# Design review: a minibinder against Conserved protein

The target, Conserved protein: MKDIKVWLTEKQLKRTAEILKERGYDVFLVENREEAKNIVLKLIPENATVGIGGSITIREIGVIEELEKRGNKVIHHWKEGLSPEEDLEIRRQELISDVFLSSVNALTFSGEIVNMEAIGNRVAAQIFGPKKVIVVVGRNKLVINLETAIWRIKNVVTPLNARRLRLELPCAEEGYCVDCNHPKRICRITTILEAPPARTPFTVILVNEDLGF

The starting design, a 94-residue minibinder: EDKREIKNLEISAESKKGNRLLGHFAIRFINGKVVFMQVYVAVNNYDEEVEEAFEEAIEDAVEDEELAELMKEVAMEELEEYLELYYEEYLADQ

Predicted starting complex, target first:
């Protein structure tokens, strides 16, 4: 029965791809993470600087190592031993890259891209700064509407990320959102893109495979 | 001139003990055919009460027996997958 749910999601993913094209995005629909990696490598020039916002999806497709081997300057903050100040400075540098590469938290049937985050660099880079944005979106990110997008992020994405990051937050302890107002909450900023920013080329790679949370 | 009839069905499963939301179904129909189904869960364990709440919510809202059975199966699979991720992240901390 999982196969039928997957089949239904695949059909809607194709329709949502068409809607995203109508909203002005450059769109690729691929079957798996290997195809997603190959498209990313083709879209990024060999001499480009690449900023990467924190994303399990981007790590799962295995493209960071390939970009570095190829000689791209890759700017990311998943390095051991960074001071808080160094980490923040790297996040600022992600905003001025030639290409910014990231995932999204949710994608609605009608083509709204929804993100929620704590520090802000990933959502800011999707809004303004990089010369080009590429997002990779696993099929598990597809949701019916904006209300469902927020629900999924607060009840699935945020609790899992809080656990992965070892944060002492109520949602990490419970496994779902309890509508807390904890001073260290990570659900601080919500953004909705209705169309690509007017002067930033924006590519969406839709993957018919679950990626990230 | 697109005359497709689009209907969205959303169903919530609630706890009998605390009036807490346990899960949410989102289903889209185009011209009476199911074209998308997703289940979201908000629990950290699996028990008969959770299973019964999902089944009751589905049976109360869905007349199509084949669709109702599919929804029940998908709900249990999503719950198991979420709990697997949830506990995997916990065990990795050990």
């Amino acid at each position: 029965m999982k196969d039928i749910k997957v089949w239904l999601t695949e059909k809607q993913l194709k329709r949502t791809a068409e809607i995203l094209k109508e909203r002005g995005y450059d769109v690729f629909l691929v079957e798996n993470r290997e195809e997603a990696k190959n498209i990313v490598l083709k879209l990024i020039p060999e001499n480009a600087t690449v900023g990467i916002g924190g994303s399990i999806t981007i790590r799962e497709i295995g493209v960071i190592e390939e970009l570095e081997k190829r000689g791209n300057k890759v700017i990311h903050h998943w390095k051991e031993g960074l001071s808080p100040e160094e980490d923040l400075e790297i996040r600022r540098q992600e905003l001025i890259s030639d290409v910014f590469l990231s995932s999204v938290n949710a994608l609605t049937f009608s083509g709204e891209i929804v993100n929620m985050e704590a520090i802000g660099n990933r959502v800011a880079a999707q809004i303004f700064g990089p010369k080009k944005v590429i997002v990779v979106v696993g099929r598990n990110k597809l949701v019916i509407n904006l209300e469902t997008a927020i629900w999924r992020i607060k009840n699935v994405v945020t609790p899992l990320n809080a656990r992965r990051l070892r944060l002492e937050l109520p949602c990490a302890e419970e496994g779902y959102c309890v509508d807390c107002n904890h001073p260290k909450r990570i659900c601080r900023i919500t953004t909705i893109l209705e169309a690509p920013p007017a002067r930033t080329p924006f590519t969406v790679i839709l993957v018919n495979e679950d990626l990230g949370f | 001139e697109d005359k497709r009839e689009i209907k969205n069905l959303e169903i919530s499963a609630e706890s009998k003990k605390g009036n807490r939301l346990l899960g949410h179904f989102a289903i889209r129909f185009i011209n009476g055919k199911v074209v998308f189904m997703q289940v979201y869960v908000a629990v950290n364990n699996y028990d008969e009460e959770v299973e019964e709440a999902f089944e009751e919510a589905i049976e109360d809202a869905v007349e199509d027996e084949e669709l109702a059975e599919l929804m029940k199966e998908v709900a249990m699979e999503e719950l198991e997958e979420y709990l697997e991720l949830y506990y995997e992240e916990y065990l990795a901390d050990q």

The binder meets the site with three strands and a long helix. The strands lie across the target's loop residues F109, L142, I144 and Y176 and its helical residues T148, W151 and R152. The binder's helix 2 runs from the target's N-terminus past its L160 to its R163 and R166.

Every structure and effect on binding here is a computed prediction, presumably a sensible guess but never a measurement. Each variant is made from, and compared with, the best design so far, called the template. All mutations are in the binder.

## The strands and the helix beside the target's R163

Q38→F, on strand 3, is predicted to diminish binding. The glutamine only grazes the target's K5, L142 and V143, and with phenylalanine the binder cannot be placed reliably. A lightly engaged position does not necessarily have room for a rigid ring.

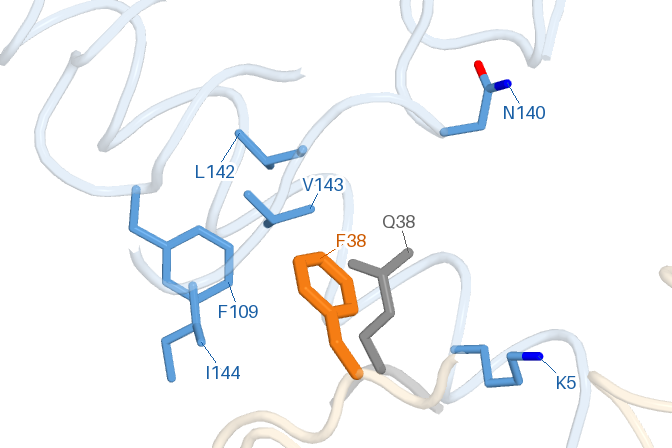
Q38→F near the target's K5, L142 and V143, with the old side chain gray, the new one orange and target residues blue. Dashes in these pictures mark polar contacts in a single prediction; only those that persist from model to model count as bonds in the text.

In helix 2, Y86→A diminishes predicted binding. The tyrosine rests against the target's R163, E174 and G175, and hydrogen-bonds to its R163 and the backbone of its E173. The alanine variant has no dependable pose, plausibly because a methyl group cannot cover the same surface.

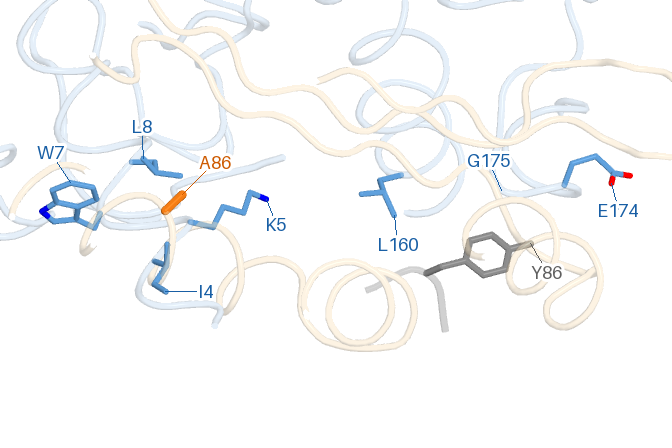
Y86→A laid onto the template's pose, with the target's L160, E174 and G175.

R20→I, on strand 2, is expected to diminish binding. The arginine lies against the target's Y176, and without it the modelled complex becomes uncertain. A long, flexible cation may suit that aromatic ring better than a short, branched hydrocarbon does.

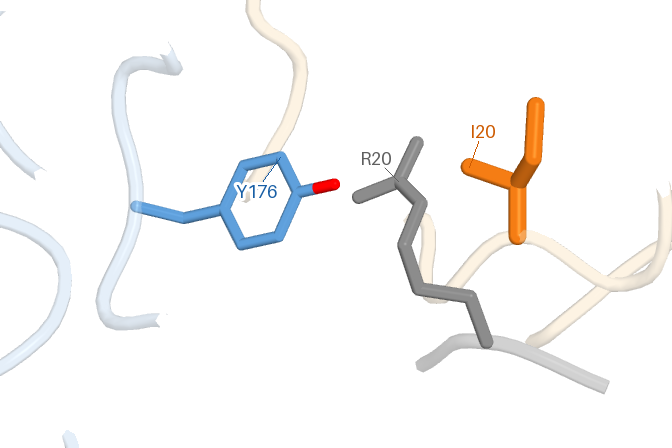
R20→I beside the target's Y176.

Together, F36→M on strand 3 and Y86→F in helix 2 are predicted to boost binding, and both enter the template. F36 touches the target's T9, Q12, F109 and L142, of which methionine retains Q12 and F109. F86 gives up the tyrosine's side-chain hydrogen bonds but keeps the ring packing and the backbone hydrogen bond to the target's R163. Neither mutation can be credited alone, though the contrast with alanine suggests that the ring at 86 matters more than its hydroxyl.

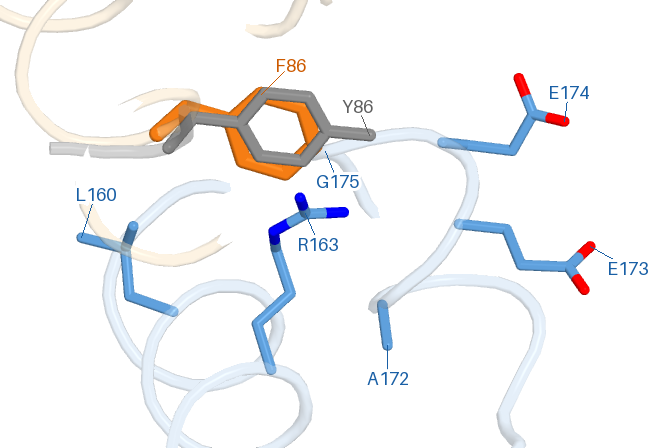
Y86→F with the target's R163, E173, E174 and G175.

## Around the target's N145 and Y176 loops

On strand 1, E10→N is predicted to diminish binding. The glutamate contacts the target's I144 and hydrogen-bonds to its N145. Asparagine is shorter and neutral, so either reach or charge could matter, but the variant gives no trustworthy structure to distinguish them.

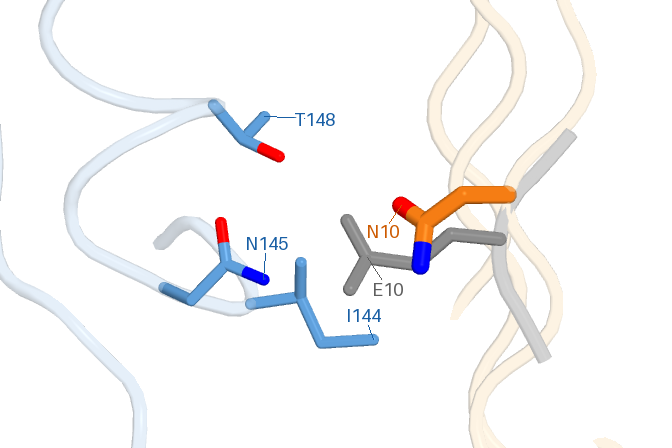
E10→N near the target's I144, N145 and T148.

A42→E, on strand 3, sharply diminishes predicted binding. The alanine's methyl group nestles among the target's W151, N155 and Y176, and no convincing complex emerges with glutamate. This largely aromatic niche probably lacks room for it, and burying a charge would add to the cost.

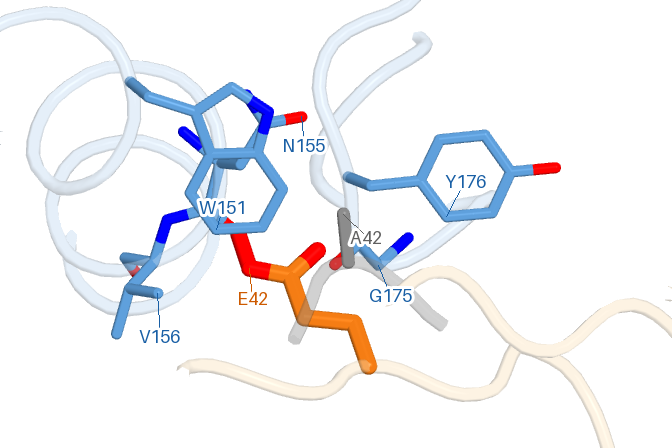
A42→E among the target's W151, N155 and Y176.

Pairing E10→R with N44→E, in the loop after strand 3, is predicted to diminish binding greatly. In the template, E10 hydrogen-bonds to the target's N145, and N44 to both the side chain and backbone of the target's E174. The variant's placement is uncertain. Repulsion between the new glutamate and the target's E174 is plausible, but cannot be separated from the charge reversal at 10.

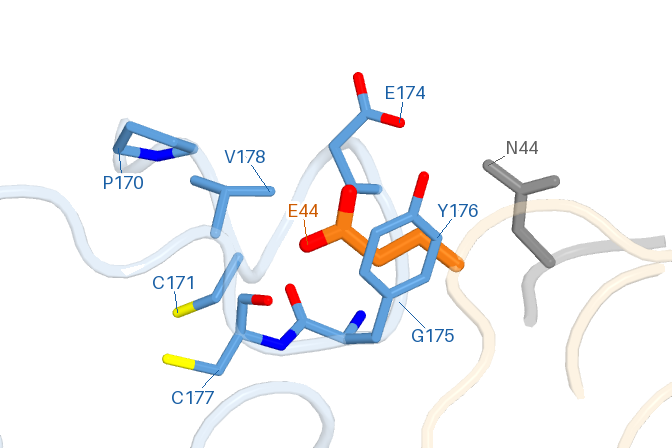
N44→E laid onto the template's pose, near the target's E174, G175 and Y176.

With Q38→M, computed binding diminishes. In this template the glutamine hydrogen-bonds to the backbone of the target's L142, whereas methionine only brushes the target's F109 and L142. Some packing appears elsewhere, but the binder also loses hydrogen bonds from E10 and N44. Because the two side chains are similar in size, the result points to a role for the amide.

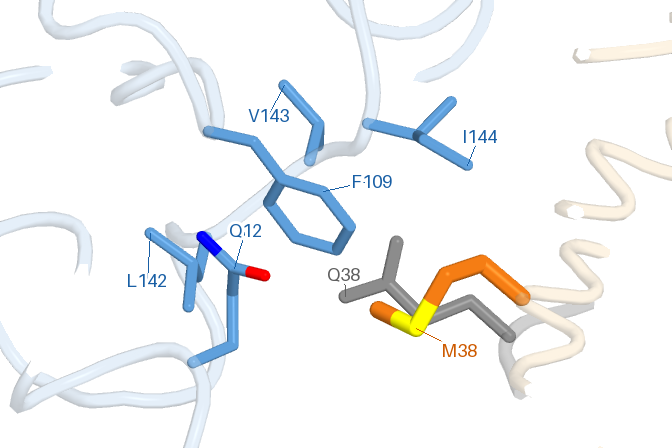
Q38→M beside the target's F109, L142, V143 and I144.

The combination of L22→D on strand 2 and Y40→T on strand 3 is expected to diminish binding. L22 has no stable partner, while Y40 lies against the target's T148, W151 and R152 and hydrogen-bonds to its L142 backbone. The variant sits differently, with D22 against the target's W151 and T40 against the target's W151, R152 and V156. Losing the tyrosine's reach may be costly, as may placing a carboxylate against tryptophan.

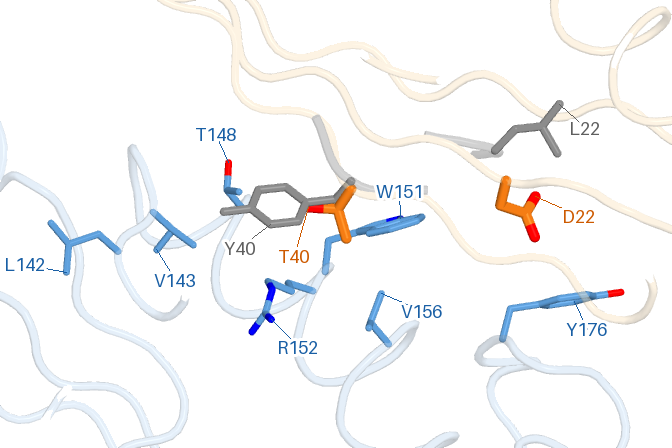
Y40→T and L22→D with the target's L142, T148, W151, R152 and V156.

Y82→L, in helix 2, is predicted to diminish binding severely. The tyrosine leans on the target's V156 and L160 and hydrogen-bonds to its G175 backbone. Leucine leaves the binding mode unresolved. It is hydrophobic but has neither ring nor hydroxyl, so nonpolar character alone seems insufficient here.

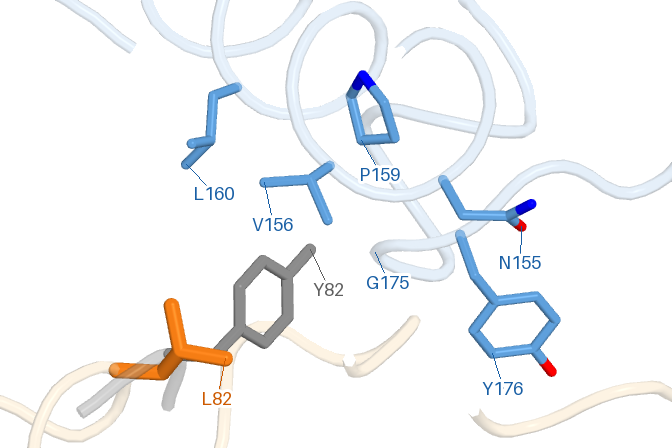
Y82→L near the target's V156, L160 and G175.

Predicted binding diminishes steeply with Q38→W. The amide that bonds to the target's L142 backbone gives way to a bulky indole, and the binder finds no reliable position. Taken with phenylalanine and methionine, this suggests a preference for a slim, polar side chain against this loop.

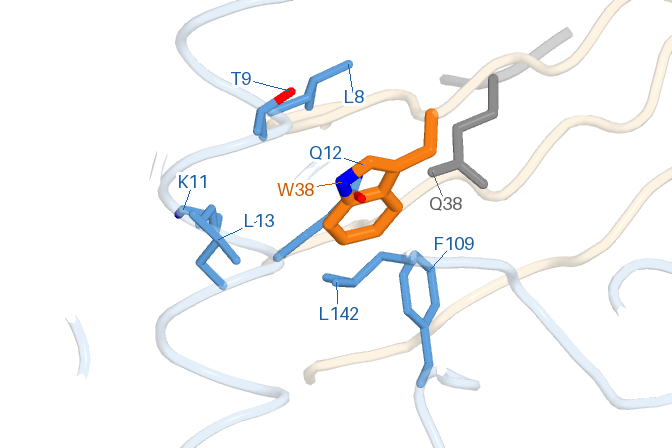
Q38→W laid onto the template's pose, with the target's Q12, F109 and L142.

V43→I, on strand 3, is predicted to diminish binding. Both side chains merely skim the target's G175 and Y176. The only other change is that the binder's R28 no longer sits near the like-charged R15 of the target, so the contacts do not explain the result.

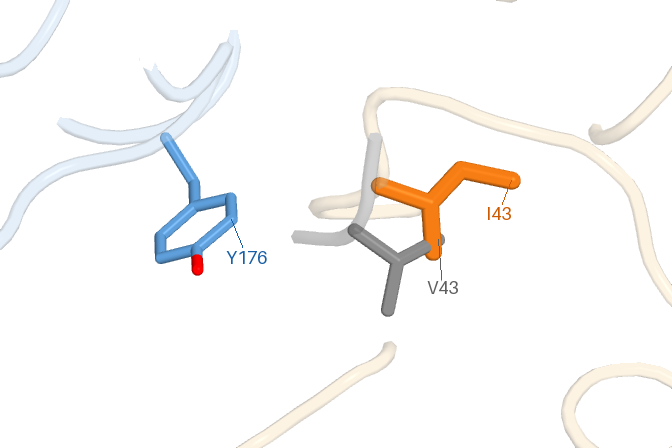
V43→I beside the target's Y176.

## The helix tip and the target's R166

D93→S, at the end of helix 2, is predicted to boost binding strongly and is carried forward. The aspartate, which forms a salt bridge with the target's R166 in the starting design, hardly reaches it in this template. Serine instead engages that arginine through a backbone hydrogen bond.

The whole binder also shifts: its I6, N8 and L22 gain packing against the target's I144, E147 and W151, respectively. Meanwhile, E10 and N44 lose their hydrogen bonds to the target's N145 and E174 backbone, and A42 leaves the target's W151. Those contacts appear dispensable, and the gain may owe as much to the new seating as to the local bond.

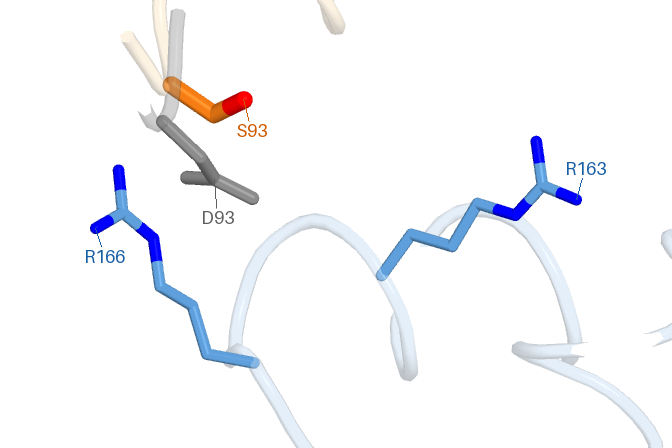
D93→S with the target's R163 and R166.

## The sheet face over the target's W151, I144 and F109

In the new template, A42→L greatly diminishes predicted binding. Alanine touches the target's N155 and Y176, while leucine meets its W151, N155 and V156. Despite some new contacts elsewhere, the binder's Y40, Y82 and L85 lose packing against the target's V143, V156 and F213, respectively. The larger side chain seems to lever other parts of the interface out of place.

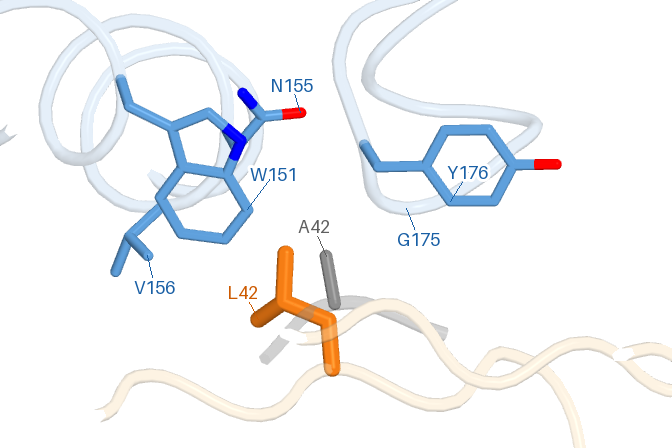
A42→L among the target's W151, N155, V156 and Y176.

A42→Y is also expected to diminish binding by a wide margin. With a ring replacing the methyl group beside the target's N155 and Y176, no credible pose is found. Acidic, aliphatic and aromatic replacements all fare badly, which makes size the likeliest shared cause.

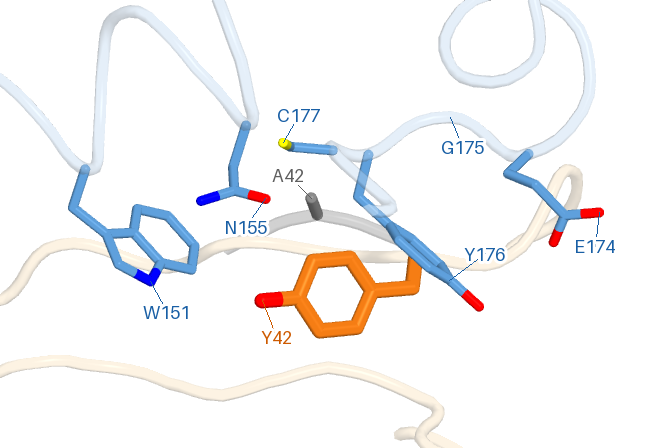
A42→Y laid onto the template's pose, near the target's W151, N155 and Y176.

Two strand 3 mutations, V35→L and Y40→Q, together diminish computed binding sharply. V35 has no lasting contact with the target, whereas Y40 spans the target's V143, T148, W151 and R152. The variant cannot be positioned with confidence. Loss of the broad aromatic surface is the natural suspect, although neither replacement of Y40 is tested alone.

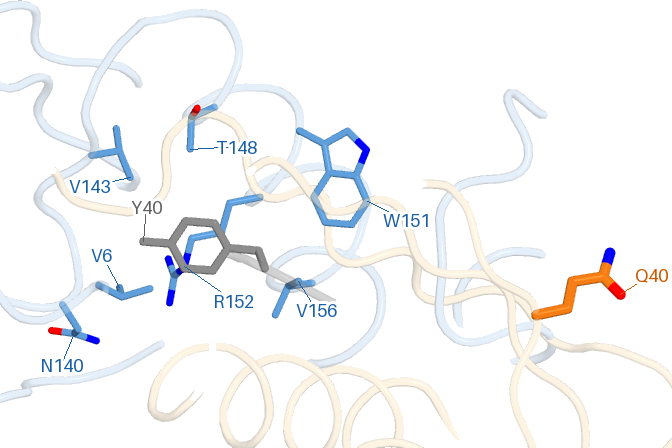
Y40→Q laid onto the template's pose, with the target's V143, T148, W151 and R152.

On strand 1, I6→V is predicted to diminish binding heavily. The isoleucine rests on the target's I144, and the valine variant yields no well-defined complex. The missing carbon may be needed to reach that patch, though this contact only partly explains so large an effect.

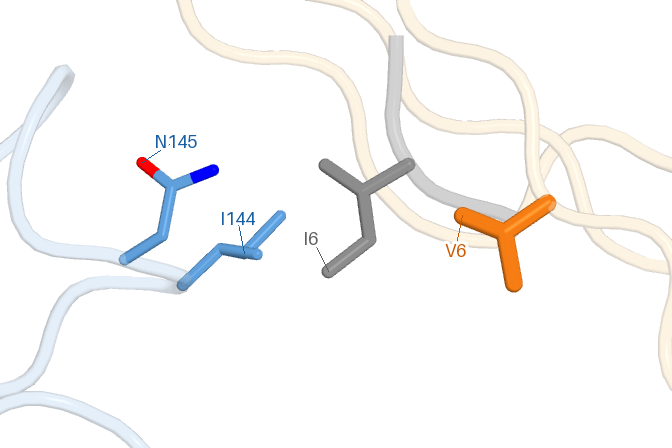
I6→V beside the target's I144 and N145.

R28→I, on strand 2, boosts predicted binding and joins the template. The arginine contacts the target's F109 and hydrogen-bonds to its Q12, but also lies near its positively charged R15. Isoleucine sits against both F109 and I144 of the target. Relief of the repulsion and better nonpolar packing probably outweigh the lost bond. Farther away, the binder's A92 gains a backbone hydrogen bond to the target's R166.

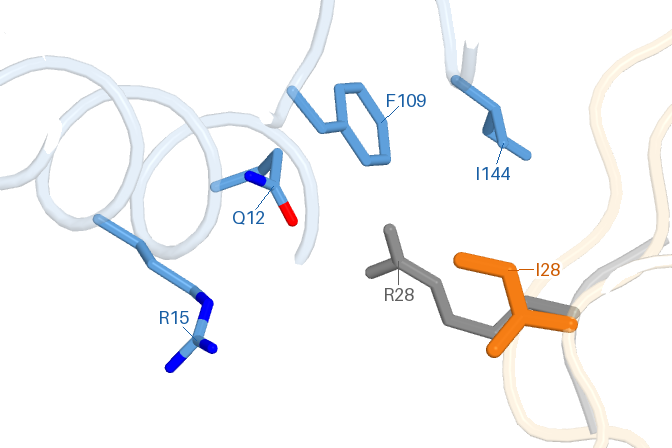
R28→I with the target's Q12, R15, F109 and I144.

## The interface as a whole

The best design carries R28→I, F36→M, Y86→F and D93→S. Its interface is modelled with confidence, and the mutations together are predicted to boost binding greatly over the start.

Its sequence: EDKREIKNLEISAESKKGNRLLGHFAIIFINGKVVMMQVYVAVNNYDEEVEEAFEEAIEDAVEDEELAELMKEVAMEELEEYLELFYEEYLASQ

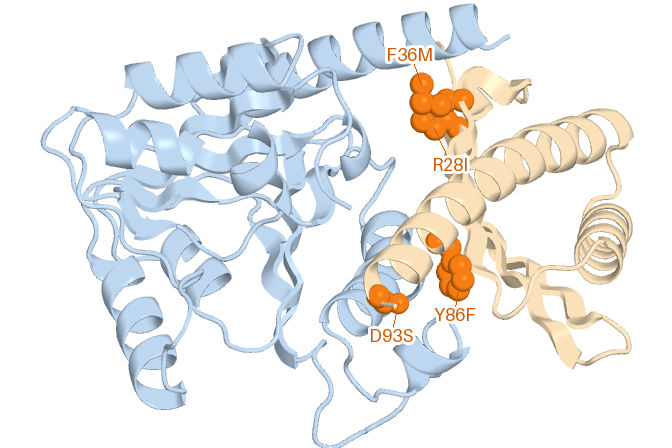
The final complex, with the target pale blue, the binder pale orange and the side chains that differ from the start as orange spheres.

The predictions favor nonpolar cover for the target's F109 and I144, supplied by the binder's I6, A26, I28 and M36. Beside that patch they favor polar groups: Q38 hydrogen-bonds to the backbone of the target's L142 and I144, while N8 and H24 bond to the target's T148. The target's W151 is covered by the binder's L22, H24 and Y40, where a broad ring at 40 appears preferable. Next to the target's Y176, the preferred binder residues are a long arginine at 20 and a small alanine at 42.

Along helix 2, the predictions favor tyrosine at 82 to reach the target's G175 backbone, an aromatic ring at 86 against its R163, and serine at 93 in a tip that offers backbone hydrogen bonds to its R166. They disfavor extra bulk at 42 or 43, hydrophobic replacements at 38, shorter side chains at 6, 10, 20 or 82, and arginine at 28 beside the target's R15.